Researcher: How can a small protein grip a surface that mixes greasy methionines and aromatic rings with charged side chains that prefer water? That is the problem posed by this site on a rhodanese domain-containing protein from Galdieria.

The target sequence is: MSVEVVPPKEAQKRVQKEGWKFLDVRTTEEYNQGHPSGSRCIPYMIKEGGEMKPNSSFLSEVRKVFQPSDKILISCQSGRRSSMAAKALKEAGYSQVADVDGGFSKWCSEQLDIEK

The starting minibinder, of 70 residues, is: SQIFDFRKLTKAQKRMLRRMYRRELRKARRELERLKNSPKAGDEATQAEMQSTKPDILMYRWLLRQLAAN

The predicted pose of the binder on its target:
Amino acid sequence: MSVEVVPPKEAQKRVQKEGWKFLDVRTTEEYNQGHPSGSRCIPYMIKEGGEMKPNSSFLSEVRKVFQPSDKILISCQSGRRSSMAAKALKEAGYSQVADVDGGFSKWCSEQLDIEK
Amino acid sequence: SQIFDFRKLTKAQKRMLRRMYRRELRKARRELERLKNSPKAGDEATQAEMQSTKPDILMYRWLLRQLAAN
């Protein structure tokens, strides 16, 4: 199952001008210290009892705020978590999903819009 | 928790996932060790990069434990 990968500048254009929604799959702690403008946070991994575990509620949480017909950009810090999350969404019936190349790290290096 | 239901995987799928998770875990551990041994290890930027690597390491370890437990 392949997922489109797009550069951060293209991702920002899609959010701002083309009706794409933006999902940040980093932990809430990472998100609260700075995130792409317009993104929502649903962690793919969660901190629990001193461990980092996959979020077993990830898909159910996504379903509460995103419809299968939505166009969704997905990012994490560097690409590992978002690649897995995007594949999970495609398998769950979200047909229009794209992964942001280089994640929040590359987003920041290209000086794109961020929020806290 | 549909994205982590290992009971539905075939033996071949489990072997493929185990191989992939081991590969990714090795890559992440090498990167973390590189960062720890860097002359810049005390820098704020390097510390932040280490913190972005640790969640993936912990995730792959957990996934491998689940595959082993069937």

Modeller: Every structure here is computed, so each effect on binding is a prediction and not a measurement. Initially, the binder's second helix lies against target M45, M52, P54 and M84, while binder E24 and D56 pair with target R80.

Researcher: What does the first step, K27S/P55L, do?

Modeller: The predicted effect is strongly positive, making this the best design so far. In the second helix, P55 touches only target M52, whereas L55 also reaches target E30 and K47. In the first helix, K27 grazes target R80, whereas S27 hydrogen-bonds to it. Binder E49 also engages target S105. Leucine plausibly fills more space and suits a helix better, while serine removes a positive charge near arginine, but their contributions aren't separated.

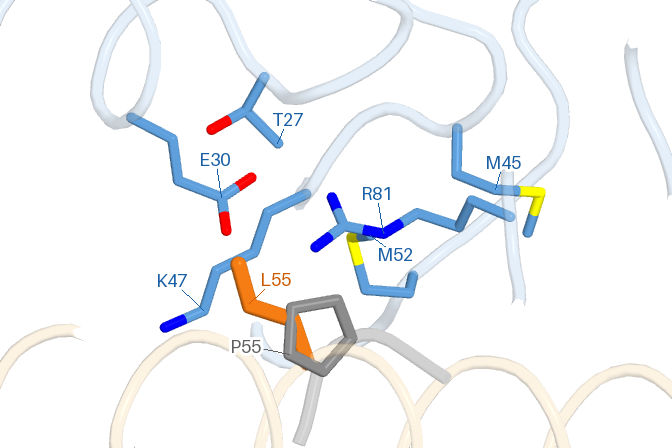
P55L near target E30, K47 and M52, with the old side chain gray, the new one orange and target residues blue. Here and below, any dashes link polar atoms that lie close in one sampled model; the text goes by what most predictions agree on, which may be fewer bonds.

Researcher: What about Q2L/T10S/W62Y on top of that?

Modeller: It is predicted to be neutral and isn't kept. Binder loop positions 2 and 10 have no lasting target contact either way. In the second helix, tyrosine rests on target K53 and P54 as tryptophan does, so the smaller ring seems sufficient.

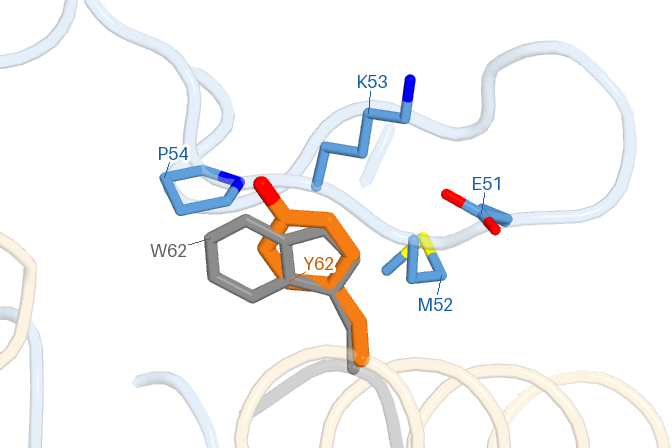
W62Y beside target K53 and P54.

Researcher: And A28M, in the first helix?

Modeller: The calculation shows no preference, so alanine stays. Methionine lies against target R80, which alanine only brushes, but hydrogen bonds shift, and the one from binder S27 to that arginine disappears. Gains and losses may cancel.

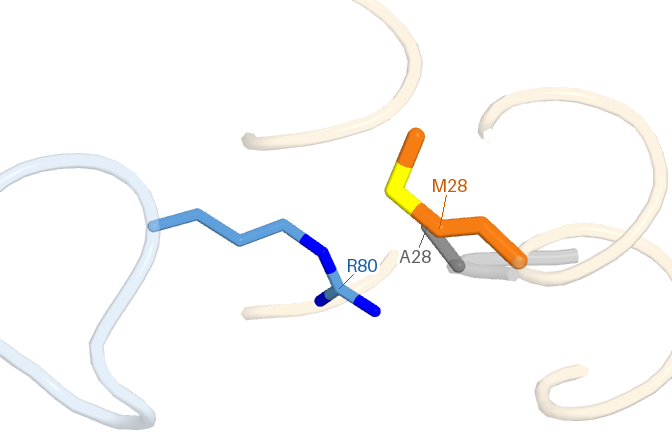
A28M beside target R80.

Researcher: How does I3L/F6I/W62Y compare?

Modeller: The modelled interface is about as good as before, and the substitutions are dropped. Binder loop residue 3 keeps target Y44 but loses target L59, and residue 6 remains uninvolved. Y62 adds target M52 to the tryptophan's contacts, without a net benefit.

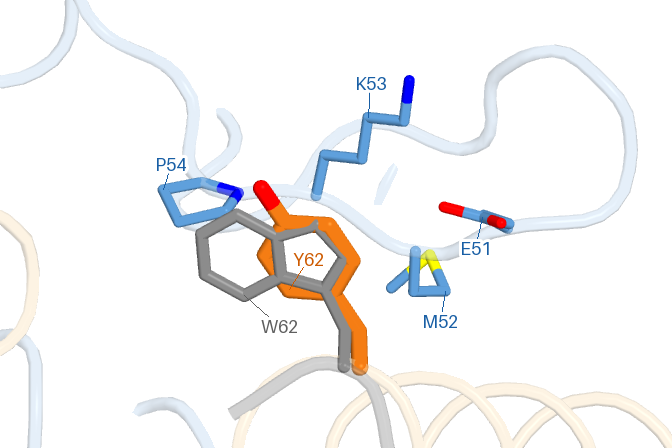
W62Y with target M52, K53 and P54.

Researcher: What happens with A45L/W62Y/R65K, all in the second helix?

Modeller: The modelled interface improves, giving a new best design so far. L45 reaches target C108, where alanine has no steady contact. Y62 adds target E51 to K53 and P54, and K65 preserves the arginine's salt bridge to E51. The added nonpolar contact is a plausible cause, though no substitution is isolated.

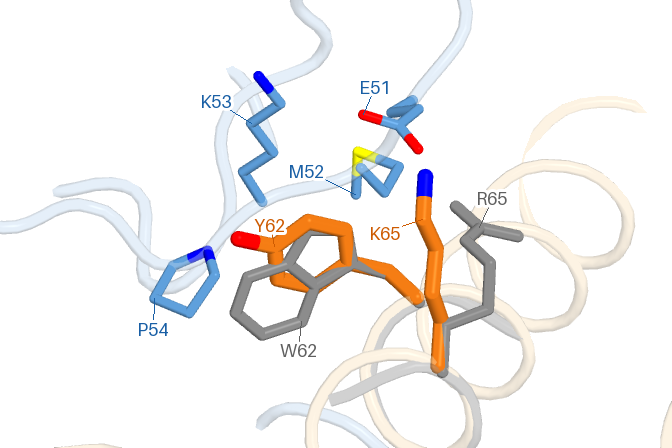
W62Y/R65K near target E51, K53 and P54.

Researcher: From there, what does E49R/Y60V do?

Modeller: It is heavily disfavored by the calculation and is discarded. On the second helix, R49 still touches target S105 but lacks the glutamate's hydrogen bond, and V60 loses the tyrosine's contact with target R80. Arginine cannot replace a carboxylate as an acceptor, and valine is short and less comfortable in helices, so either could be responsible.

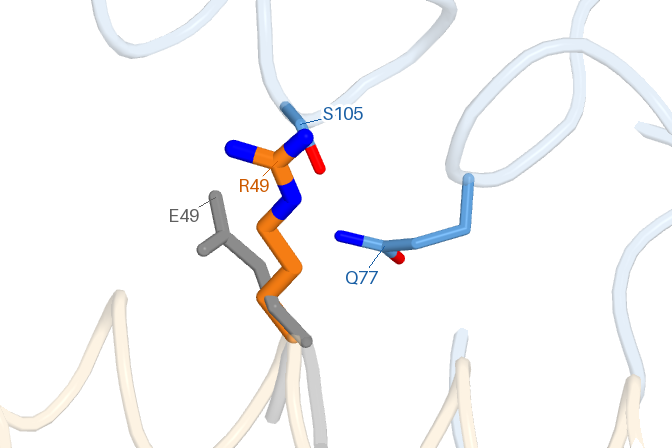
E49R near target Q77 and S105.

Researcher: And Y62Q alone?

Modeller: The predicted effect is negative, so tyrosine stays. Glutamine touches target M52 instead of E51, K53 and P54, and binder K65 loses its salt bridge. A broad ring probably covers the proline and the lysine's carbon chain better than a flexible amide can.

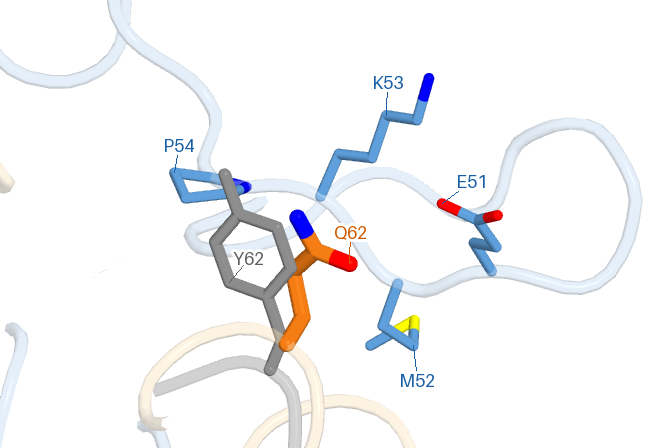
Y62Q near target E51, M52, K53 and P54.

Researcher: What comes of I3M/M59F?

Modeller: The modelled interface deteriorates, and neither is kept. Binder M3 trades target P54 for F58. In the second helix, F59 gains target M52, K53 and P54 but gives up R81, while binder S52 loses its hydrogen bonds to target E30 and Q77 and finds R81. The rigid ring may shift the helix, so extra contacts needn't mean a better fit.

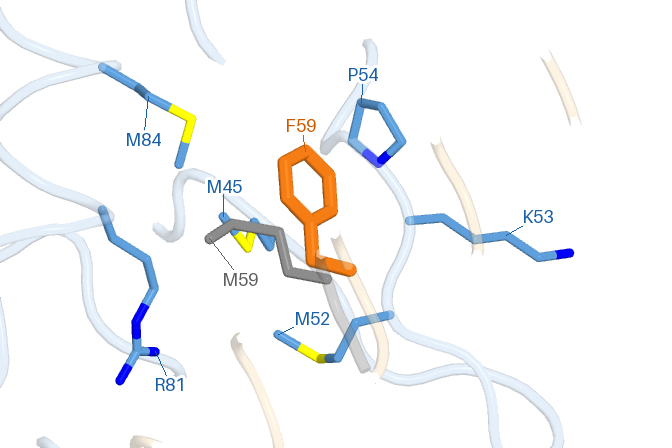
M59F among target M45, M52, P54, R81 and M84.

Researcher: How about S27Q/D56E/Y62A?

Modeller: This is predicted to be strongly deleterious and is set aside. Binder position 27 only skims target R80 either way, and E56 retains the aspartate's salt bridges to target R80 and R81. A62 gives up the ring's contacts, and binder K65 again loses target E51. That resembles Y62Q, although the other substitutions may add to the damage.

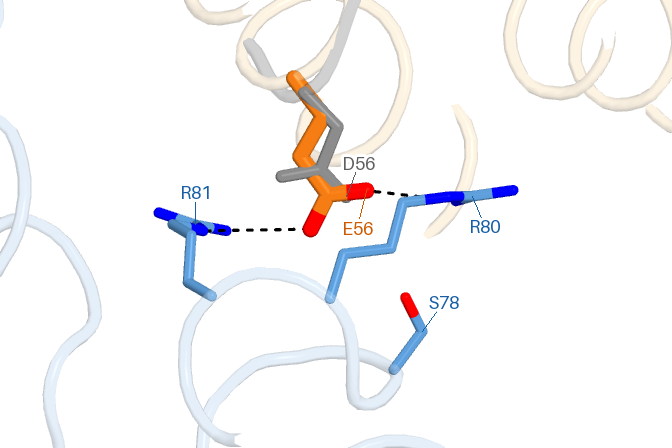
D56E beside target S78, R80 and R81.

Researcher: What is the result for F4L/E31K/L63I?

Modeller: The calculation disfavors it, so it isn't adopted. Binder L4 adds target Y44 and M45 to P54, and position 63 stays marginal against target M84. In the first helix, K31 replaces an acid near target R80, and binder D56 loses its salt bridge to that arginine. Unfavorable charge is one possible explanation.

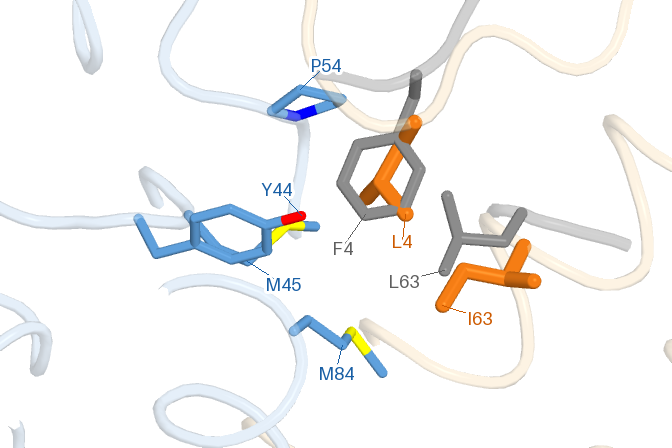
F4L/L63I near target Y44, M45, P54 and M84.

Researcher: And I3L by itself?

Modeller: The predicted effect is negligible, so isoleucine remains. Leucine keeps target Y44 and exchanges P54 for F58 and L59. This nonpolar patch appears to accept either shape.

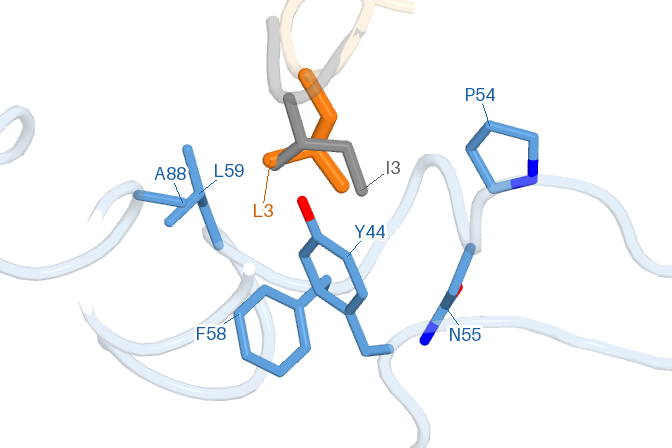
I3L near target Y44, P54, F58 and L59.

Researcher: What does S1Q/A28V/A48R give?

Modeller: It is predicted to be neutral and goes no further. Binder position 1 stays peripheral, and V28 meets target R80. In the second helix, R48 leans on target Q33, which alanine hardly reaches, and hydrogen-bonds to its backbone. However, it sits near the like-charged target K116, and binder L45 and D56 lose contacts, which may offset the gains.

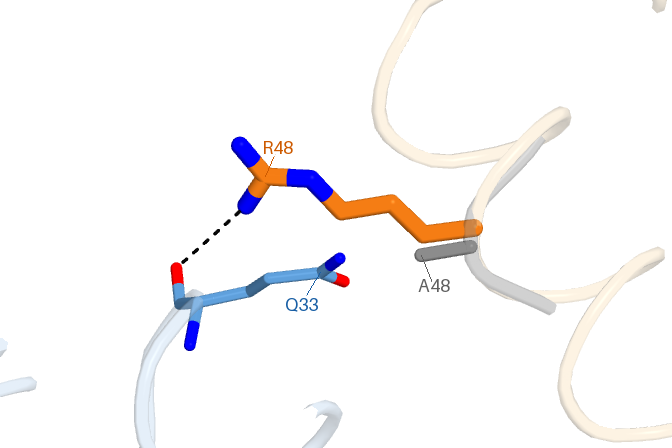
A48R beside target Q33.

Researcher: What about S52N/L58Y/L63M, along the second helix?

Modeller: The predicted effect is sharply negative, and the step is rejected. Beforehand, binder S52 hydrogen-bonds to target E30 and Q77, L58 touches target M52, and L63 brushes target M84. The variant has no reliable placement, so its contacts can't be read. Crowding at the small serine's position is only a guess.

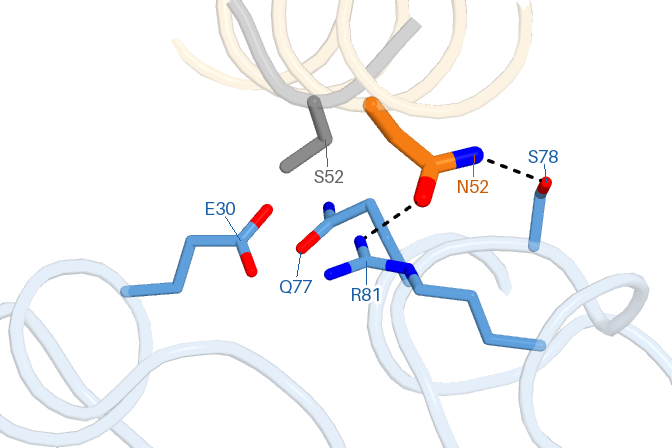
S52N near target E30, Q77, S78 and R81.

Researcher: And F4Y/L58K/M59K?

Modeller: The modelled interface deteriorates severely, so these aren't kept. Again, the binding arrangement is too uncertain to interpret. Beforehand, binder F4 contacts target P54, L58 contacts target M52, and M59 sits among target M45, R81 and M84. Lysines would bring charge to a greasy patch beside an arginine, which is probably costly.

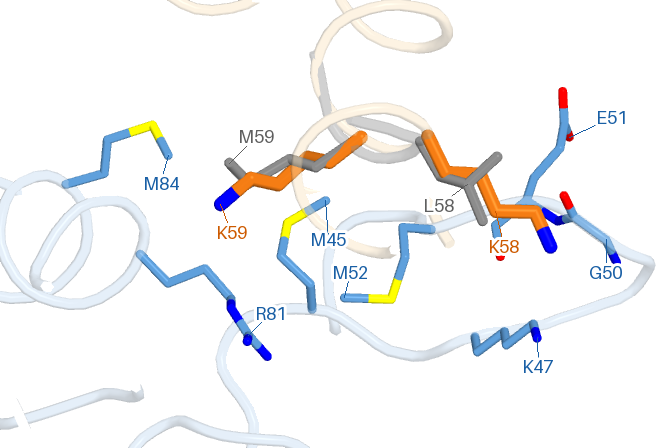
L58K/M59K, laid onto the earlier design's pose, near target M45, M52, R81 and M84.

Researcher: How does A48L fare?

Modeller: It is favored by the calculation and becomes the best design so far. Where alanine scarcely meets target Q33, leucine nestles against target E30, Q33, Q77 and F104. Binder E44 also gains a salt bridge to target K116, and binder Q51 a hydrogen bond to target Q33. Leucine seems to fill a hollow without the charge that arginine brings.

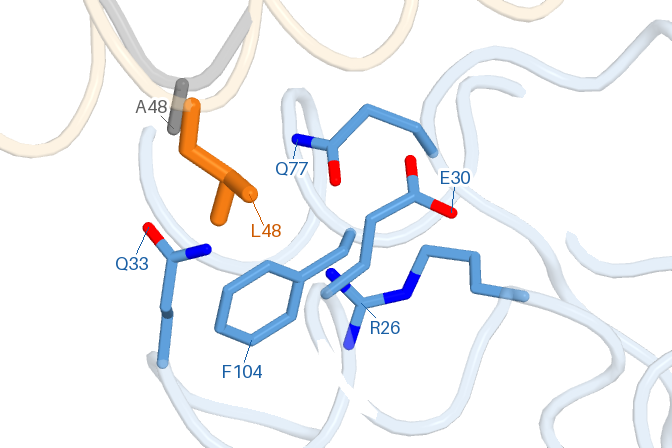
A48L among target E30, Q33, Q77 and F104.

Researcher: With that in place, what does Q2L/E31D do?

Modeller: The predicted effect is neutral, so neither carries forward. Binder L2 just grazes target E91. D31 forms a salt bridge to target R80 that the glutamate lacks, but that arginine already has acidic partners, so another may add little.

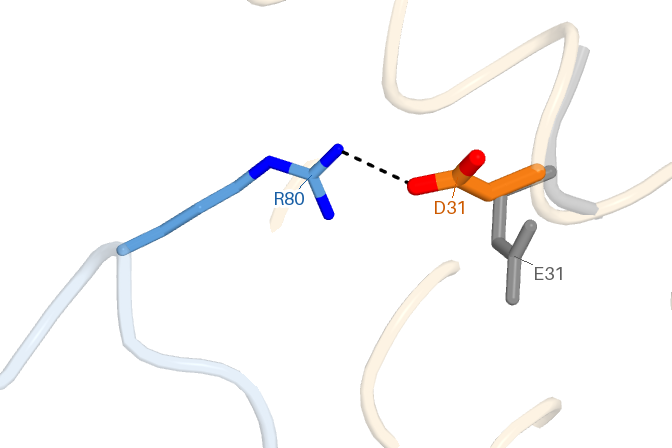
E31D beside target R80.

Researcher: And F4A?

Modeller: The calculation rates it about equal, and phenylalanine stays. Alanine gives up the ring's contacts with target Y44, P54 and M84. The contacts don't explain this tolerance, but it suggests that this loop residue contributes little.

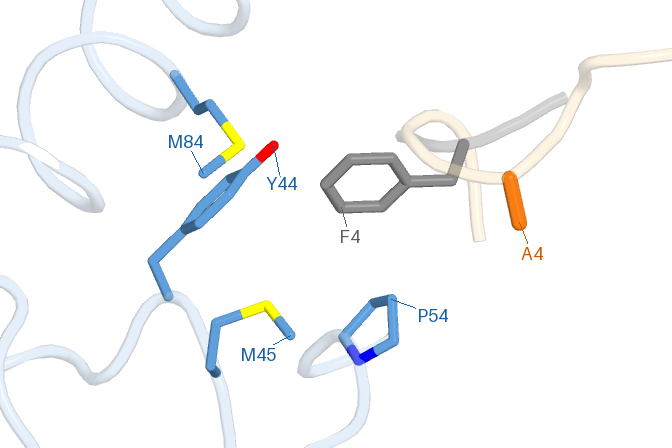
F4A near target Y44, P54 and M84.

Researcher: What happens with A28T/Y60D?

Modeller: It is predicted to be deleterious and is left behind. Binder position 28 remains marginal against target R80. D60 replaces the tyrosine's contacts with target R80 and M84 with a salt bridge to R80, while binder D56 loses its own bridge to that arginine. The acids may compete, and the ring's coverage is gone.

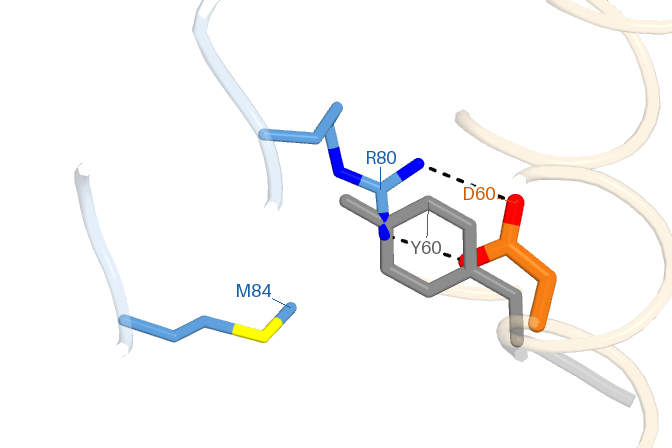
Y60D beside target R80 and M84.

Researcher: How about Q2L/M50I?

Modeller: The modelled interface is essentially unchanged, so the step isn't retained. Neither binder position, in the loop or the second helix, holds a target contact before or after, which fits that indifference.

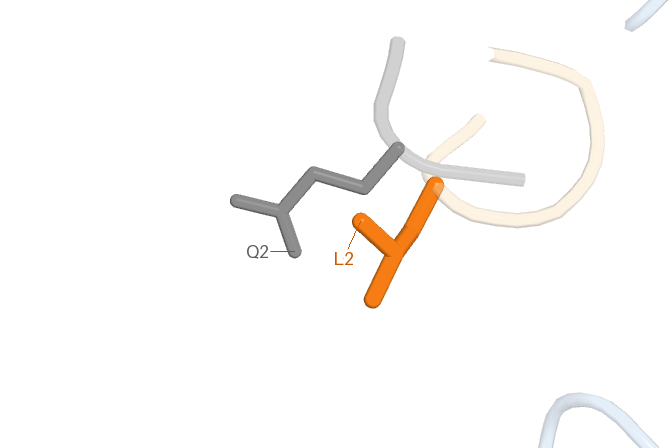
Q2L, with no target residue close enough to be drawn.

Researcher: Which design comes out ahead overall?

Modeller: The one carrying K27S/A45L/A48L/P55L/W62Y/R65K. It is strongly favored over the start, and its interface is predicted with confidence.

Its sequence is: SQIFDFRKLTKAQKRMLRRMYRRELRSARRELERLKNSPKAGDELTQLEMQSTKLDILMYRYLLKQLAAN

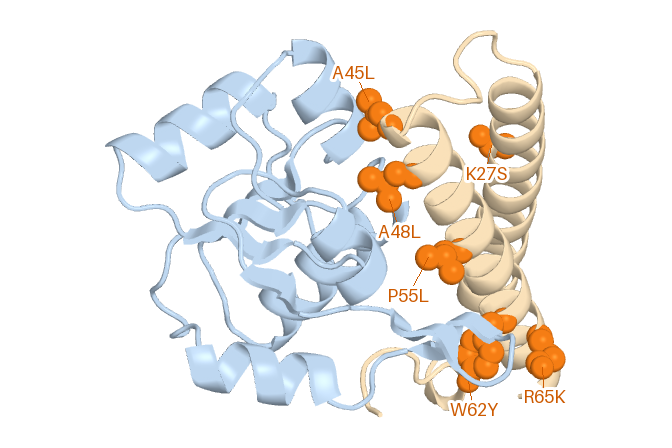
The whole final complex, with the target pale blue, the binder pale orange and side chains that differ from the start as orange spheres.

Researcher: So what does this target want from a binder?

Modeller: The predictions favor an interface carried by the second helix. Single substitutions give the clearest evidence: leucine at binder position 48, against target Q33 and F104, and an aromatic ring at 62, over target K53 and P54. Combined substitutions suggest leucines at 45 and 55, facing target C108 and M52, flexible methionine at 59 among the target's methionines, and tyrosine at 60 against target R80 and M84.

Around these, the favored design keeps binder E49 bonded to target S105, small S52 to target E30 and Q77, acidic D56 to target R80 and R81, and basic K65 to target E51.

The predictions argue against losing the ring at binder position 62 and, less certainly, against losing the one at 60, putting charge at 58 or 59, or adding positive charge at 31 or 49. Varying the binder's opening loop or giving target R80 more acidic partners brings no predicted gain.